Interviewer: The target is a DUF4440 domain-containing protein from Asteroidea, with the sequence: MSELRQAIDKQNAEFEKHFAANDMEALKKLYTDDCRLMPHGKDTQIGSQSIPEIFGEVIKAGGTSLSLVADEVGPLGPVGTGDMVFERGHYKFSKPDGSAFAVGKHVVIWKKTSEGYKLYIDIFNDN

The starting minibinder is: MSLSLDSEDWKEMLRRVLERLDSVAKGLLTPEEKREARRVIEEFVKEFNKVSPEEKKEFISKFKDRVSEKYPGKLWLIVAIFLFMNEVEERLDQ

All structures and binding effects discussed here are computed, not measured.

What happens with Ala25Ser, in the loop after the binder's first helix?

Designer: The predicted effect is positive. Ala25 rests against the target's Ile54, and serine keeps that contact while adding a hydrogen bond to the target's Gln45. A hydroxyl probably suits this spot because it reaches a polar partner with little extra bulk. This mutant becomes the reference.

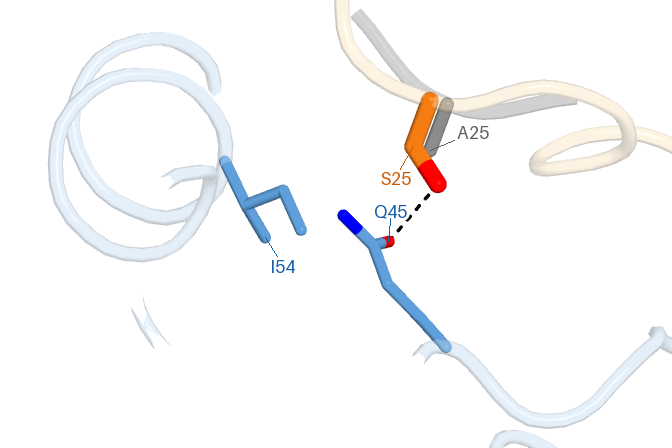
Ala25Ser beside the target's Gln45 and Ile54, with the old side chain in gray, the new one in orange and target residues in blue. Each close-up shows one of several predicted models, with close polar atoms joined by dashes; only those that persist from model to model count as bonds in the text.

Interviewer: What about Leu75Tyr, in the binder's fourth helix?

Designer: The predicted effect is strongly negative. Leu75 sits among the target's Val58, Phe93, Phe101 and Ala102, a hydrophobic cluster where helix meets strands. With tyrosine, no reliable binding arrangement emerges. Its longer ring and polar tip may fit that space poorly, and leucine stays.

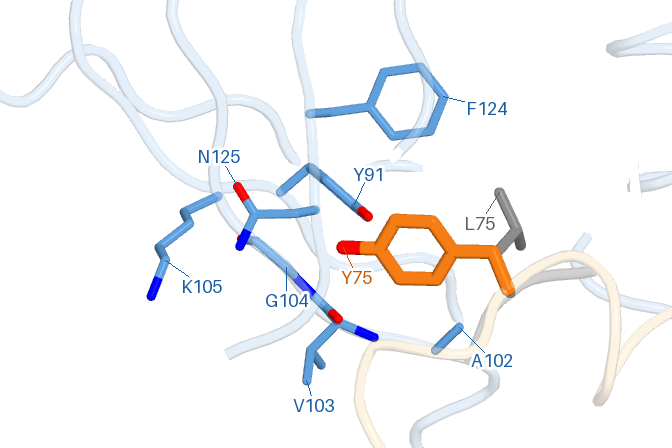
Leu75Tyr laid onto the reference pose, near target residues including Tyr91, Ala102, Val103 and Phe124.

Interviewer: And Lys64Phe, in the third helix?

Designer: It has a large negative predicted effect. Lys64 only grazes the target's Lys95, yet with phenylalanine the binder's placement becomes uncertain. So faint a contact doesn't explain the result. Lysine is kept.

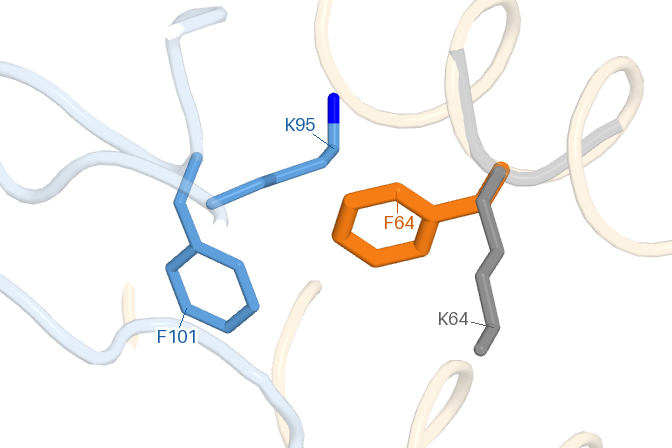
Lys64Phe overlaid on the reference pose, with the target's Lys95 and Phe101.

Interviewer: How does the neighbouring Asp65Asn fare?

Designer: The predicted effect is essentially neutral. Asp65 forms a salt bridge with the target's Lys95, and asparagine replaces it with a hydrogen bond to the same residue. An uncharged polar partner seems to serve about as well. The reference keeps aspartate.

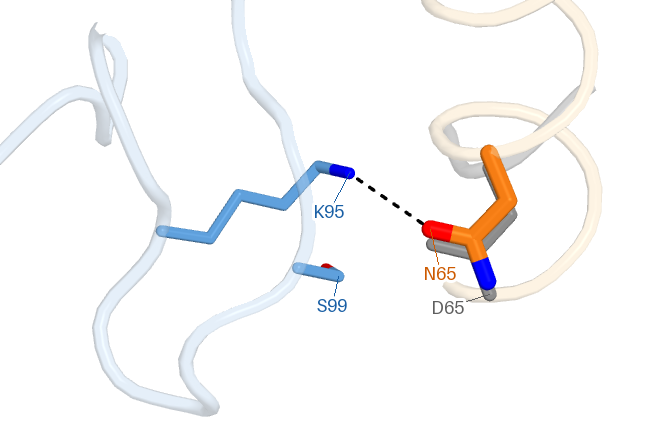
Asp65Asn with the target's Lys95 and Ser99.

Interviewer: What does Leu21Lys + Leu83Met do, in the first and fourth helices?

Designer: Together they have a strongly negative predicted effect. Both leucines lean on the same helical stretch of the target, Leu21 against Glu57, and Leu83 against Lys60 and Ala61. Lysine could in principle pair with that glutamate, but the mutant yields no dependable complex. Neither mutation can be blamed separately, and both are dropped.

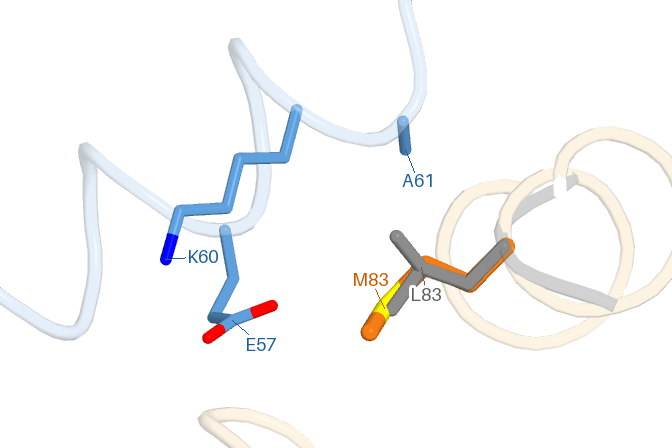
Leu83Met placed on the reference pose, beside the target's Glu57, Lys60 and Ala61.

Interviewer: And Leu21Met + Val79Ile, in those same helices?

Designer: The predicted effect is negative by a wide margin. Leu21 meets the target's Glu57, while Val79 nestles among Glu57, Val58, Ala61 and Phe101. Both replacements are hydrophobic, yet the docking becomes unreliable. Isoleucine's extra carbon might crowd a snug site, though the methionine could equally be responsible. The reference stands.

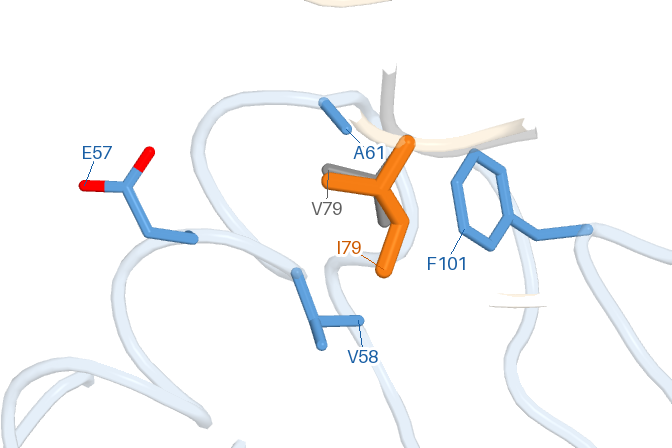
Val79Ile among the target's Glu57, Val58, Ala61 and Phe101.

Interviewer: What comes of Pro72Tyr, in the loop before the fourth helix?

Designer: A large negative effect is predicted. Pro72 makes a backbone-to-backbone hydrogen bond with Val103, on a target strand. Tyrosine leaves the binder without a well-defined position. Proline's ring restricts the backbone, so it may hold the loop in the shape that bond requires. It stays.

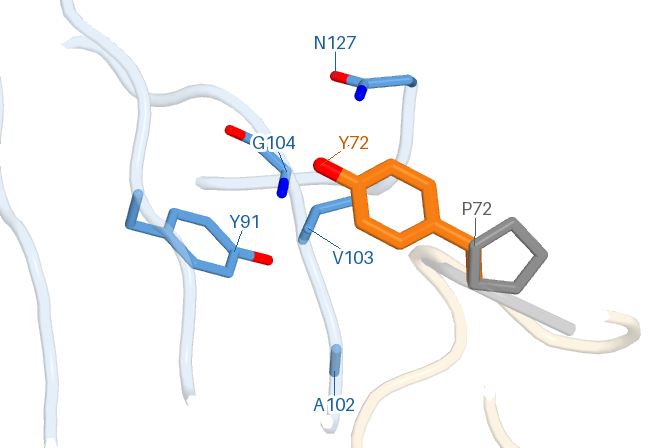
Pro72Tyr superimposed on the reference pose, near target residues including Tyr91, Ala102 and Val103.

Interviewer: What about Pro72Asn at the same position?

Designer: Here the predicted effect is negative, though less severe. A complex still forms in the prediction, but the backbone hydrogen bond is gone and Asn72 only brushes the target's Val103. Both a bulky and a small replacement do worse, which suggests that proline's control of the loop matters. Proline is retained.

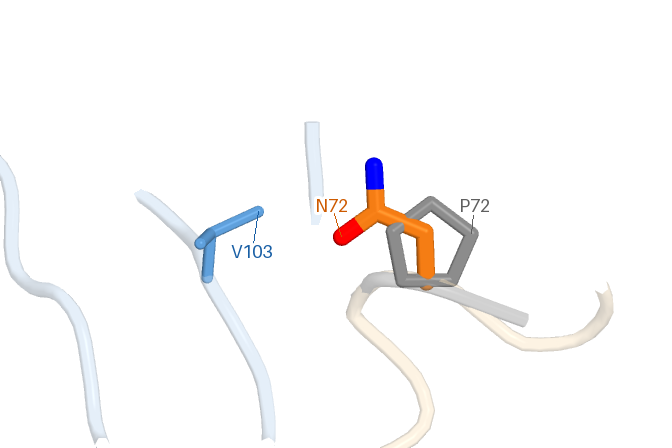
Pro72Asn next to the target's Val103.

Interviewer: How about Glu33Gly + Asn86Trp, in the second and fourth helices?

Designer: The pair's predicted effect is strongly negative. In the reference, Glu33 forms a salt bridge with the target's Lys42, and Asn86 hydrogen-bonds to the backbone of its Lys60. Glycine removes the charge and tryptophan replaces a compact amide with a bulky ring. No trustworthy arrangement results, and either change could be the cause. Neither is kept.

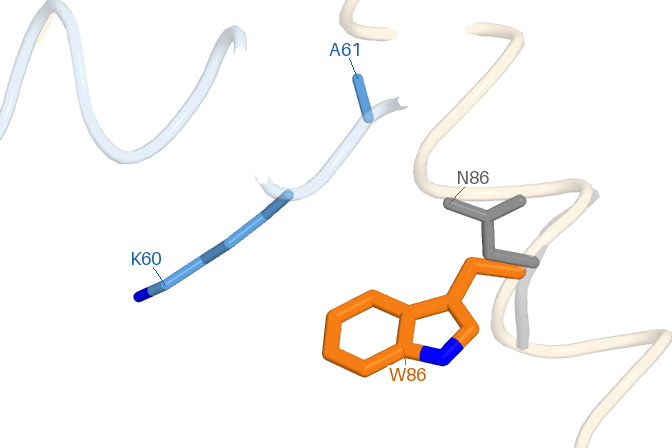
Asn86Trp laid onto the reference pose, beside the target's Lys60 and Ala61.

Interviewer: And Val24Tyr + Glu33Asp, in the first and second helices?

Designer: The predicted effect is negative. Val24 lies against the target's Glu53, Ile54 and Glu57. Tyrosine keeps the glutamate contacts and gains a backbone hydrogen bond with the target's Ser50, but loses Ile54. Asp33, perhaps too short, no longer holds the bridge to Lys42. Nearby, the binder's Thr30 picks up the target's Gly41, while Ser25 loses Ile54. The two mutations' shares cannot be separated, and the reference is unchanged.

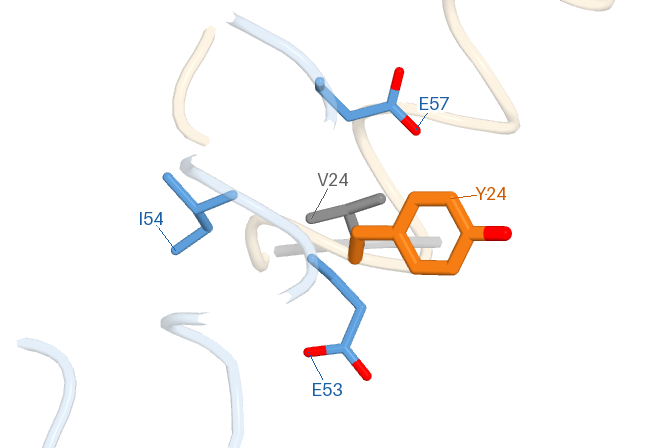
Val24Tyr with the target's Glu53, Ile54 and Glu57.

Interviewer: What does Asn86Gly do on its own?

Designer: Its predicted effect is large and negative. Glycine has no side chain to offer the backbone of the target's Lys60, and the binder's placement turns uncertain. Losing that hydrogen bond is a plausible cause, although glycine also tends to loosen helices. Asparagine remains.

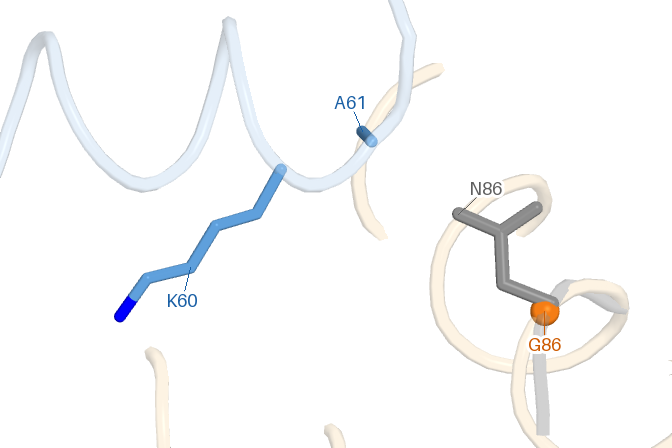
Asn86Gly overlaid on the reference pose, with the target's Lys60 and Ala61.

Interviewer: And Leu75Ala + Asn86Ile, both in the fourth helix?

Designer: The predicted effect comes out strongly negative. Alanine would fill little of the space among the target's Val58, Phe93, Phe101 and Ala102, and isoleucine's side chain cannot hydrogen-bond to the Lys60 backbone. No convincing complex is found. Either loss might suffice, and both mutations are set aside.

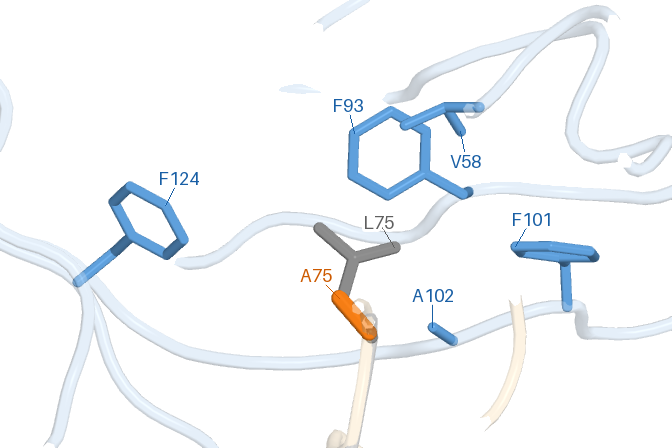
Leu75Ala placed on the reference pose, among the target's Val58, Phe93, Phe101, Ala102 and Phe124.

Interviewer: What happens with Trp76Met, also in the fourth helix?

Designer: The predicted effect is strongly positive. Trp76 presses against the target's Ile54 and Val58, whereas methionine only skims Lys42 and Ile54. The binder's Leu28 now rests on Ile54, and Ser25 gives up that contact. Possibly the rigid indole keeps the surrounding residues from settling, and a slimmer, flexible chain makes room, though the contacts alone don't explain the size of the gain. This is the new reference, carrying Ser25 and Met76.

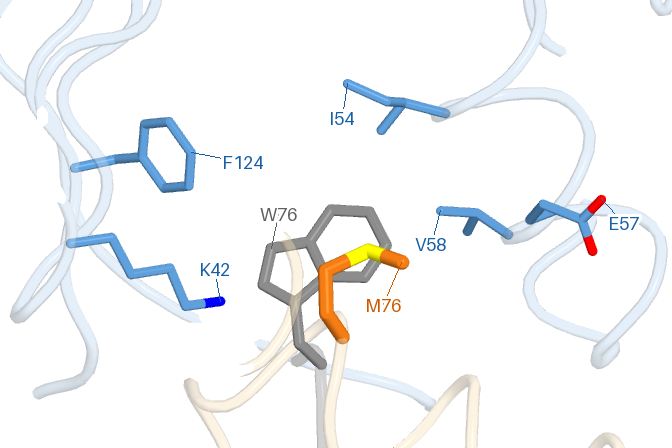
Trp76Met with the target's Lys42, Ile54, Glu57, Val58 and Phe124.

Interviewer: How does Lys74Met + Phe82Gly fare, just before and within that helix?

Designer: A strongly negative effect is predicted. Lys74 makes only glancing contact with the target's His40 in this reference, and methionine has no steady partner. Phe82 covers the target's Ala61, Lys95 and Phe101, while glycine hardly reaches Ala61. The binder's Asn86 also loses a hydrogen bond to the Ala61 backbone, although Leu75 gains contact with Ala102. Removing the aromatic ring is the likelier cause, but it isn't isolated. Both mutations are discarded.

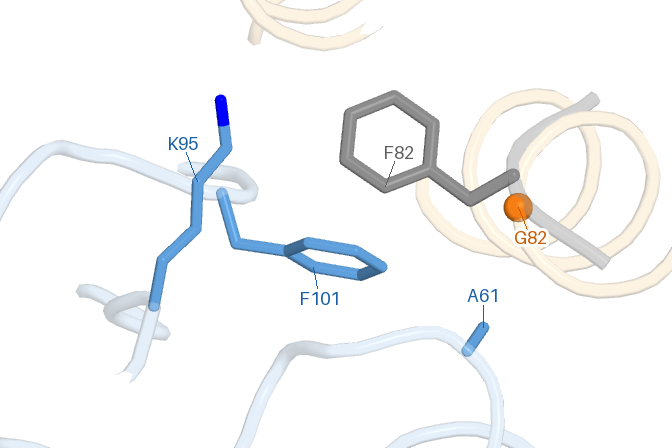
Phe82Gly beside the target's Ala61, Lys95 and Phe101.

Interviewer: What about Ser2Gly + Val24Ile, at the binder's N-terminus and in its first helix?

Designer: This pair has a positive predicted effect. Position 2 has no lasting target contact as either residue. Val24 touches the target's Glu53 and Ile54 in this reference, while isoleucine lies against Glu53 and Glu57 and adds a backbone hydrogen bond with Ser50. That makes position 24 the more plausible source, without proving it. Tyrosine makes the same contacts in a mutant that fares worse, so they are no guarantee. Both mutations join the reference.

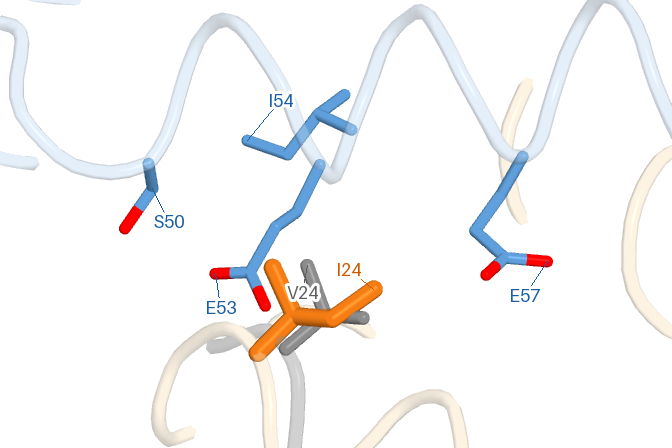
Val24Ile with the target's Ser50, Glu53, Ile54 and Glu57.

Interviewer: And Leu83Ile, in the fourth helix?

Designer: The predicted effect is negative. Isoleucine meets the target's Lys60 and Ala61 just as leucine does, and the binder's Lys74 even gains a salt bridge with the target's Asp126. The contacts don't account for the decline. Branching close to the backbone may suit this helical position less well. Leucine stays.

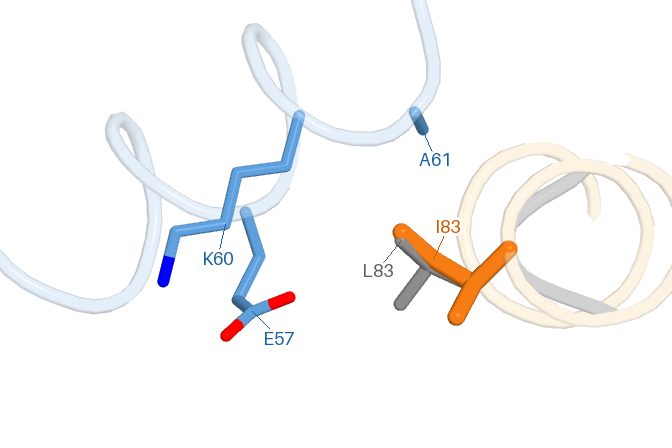
Leu83Ile near the target's Glu57, Lys60 and Ala61.

Interviewer: What does Ile78Ala do in the same helix?

Designer: Its predicted effect is strongly negative. Ile78 spans Phe101 and Ala102 on the target's strand, whereas alanine reaches only Phe101. The binder's Ser68 also stops nestling against Phe101. A substantial hydrophobic side chain seems necessary to cover this surface and perhaps support its neighbours. Isoleucine is kept.

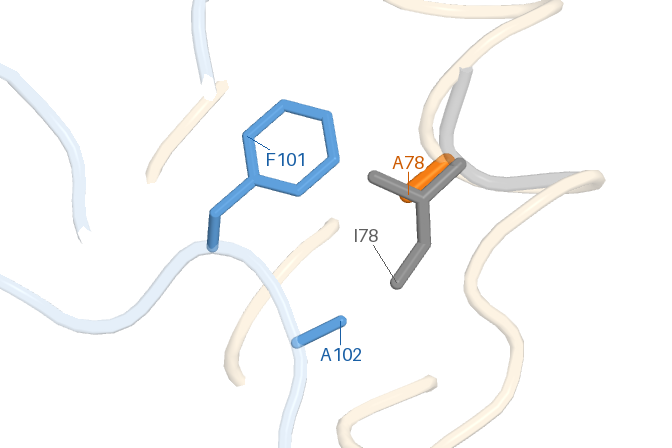
Ile78Ala with the target's Phe101 and Ala102.

Interviewer: And Ile24Asn + Asn86Asp, in the first and fourth helices?

Designer: The predicted effect is large and negative, with no reliable placement of the binder. Asparagine puts a polar group where Ile24 lies against the target's Glu53 and Glu57. Asn86 hydrogen-bonds to the backbone of the target's Lys60 and Ala61, probably by donating to carbonyl oxygens, which charged aspartate cannot do. That fits the other replacements at 86, but either mutation could contribute. Neither is adopted.

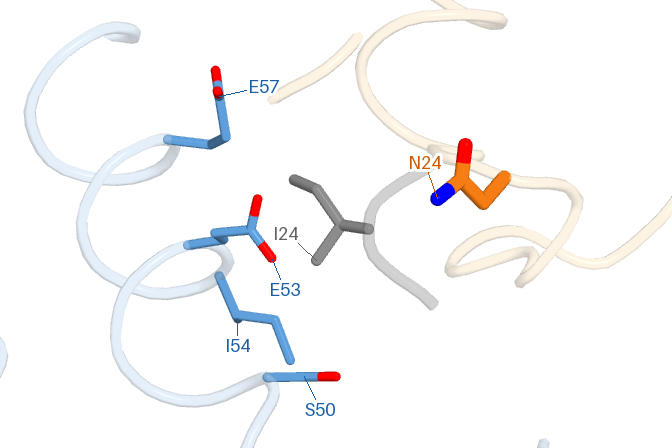
Ile24Asn laid onto the reference pose, with the target's Ser50, Glu53, Ile54 and Glu57.

Interviewer: Which design comes out best overall?

Designer: The one carrying Ser2Gly + Val24Ile + Ala25Ser + Trp76Met. Its predicted effect relative to the start is strongly positive, and its interface is modelled with confidence.

Its sequence is: MGLSLDSEDWKEMLRRVLERLDSISKGLLTPEEKREARRVIEEFVKEFNKVSPEEKKEFISKFKDRVSEKYPGKLMLIVAIFLFMNEVEERLDQ

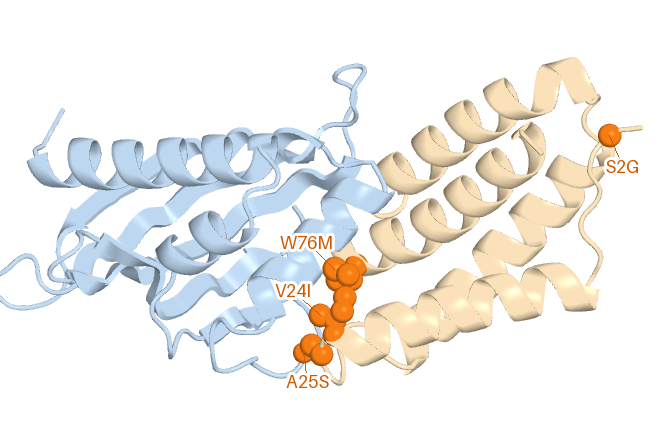
The whole final complex, with the target in pale blue, the binder in pale orange and side chains that differ from the start as orange spheres.

Interviewer: What does this target want from a binder?

Designer: The predictions favor a closely fitted hydrophobic face on the binder's fourth helix. Leu75, Ile78, Val79 and Phe82 surround the target's Phe101 and between them cover Val58, Ala61, Phe93 and Ala102, with Leu83 against Lys60 and Ala61. At 76, flexible methionine is preferred to tryptophan. Leu21 and Ile24 lie along the target's helix near Glu57, and Leu28 covers Ile54.

Around that core, they favor well-placed hydrogen bonds: Ser25 to the target's Gln45, Asn86 to the backbone of Lys60 and Ala61, and Pro72 to the backbone of Val103. The binder's Ser68 also bonds to the target's backbone, and Arg20 and Glu33 pair with its Glu57 and Lys42, though none of these is tested alone. At 65, aspartate or asparagine serves the target's Lys95 about equally.

The changes to avoid, on these predictions, are tyrosine at 75, phenylalanine at 64, alanine at 78, isoleucine at 83, glycine at 86 and loss of proline at 72. Shrinking Leu75 or Phe82 also looks risky, though that evidence comes only from paired mutations.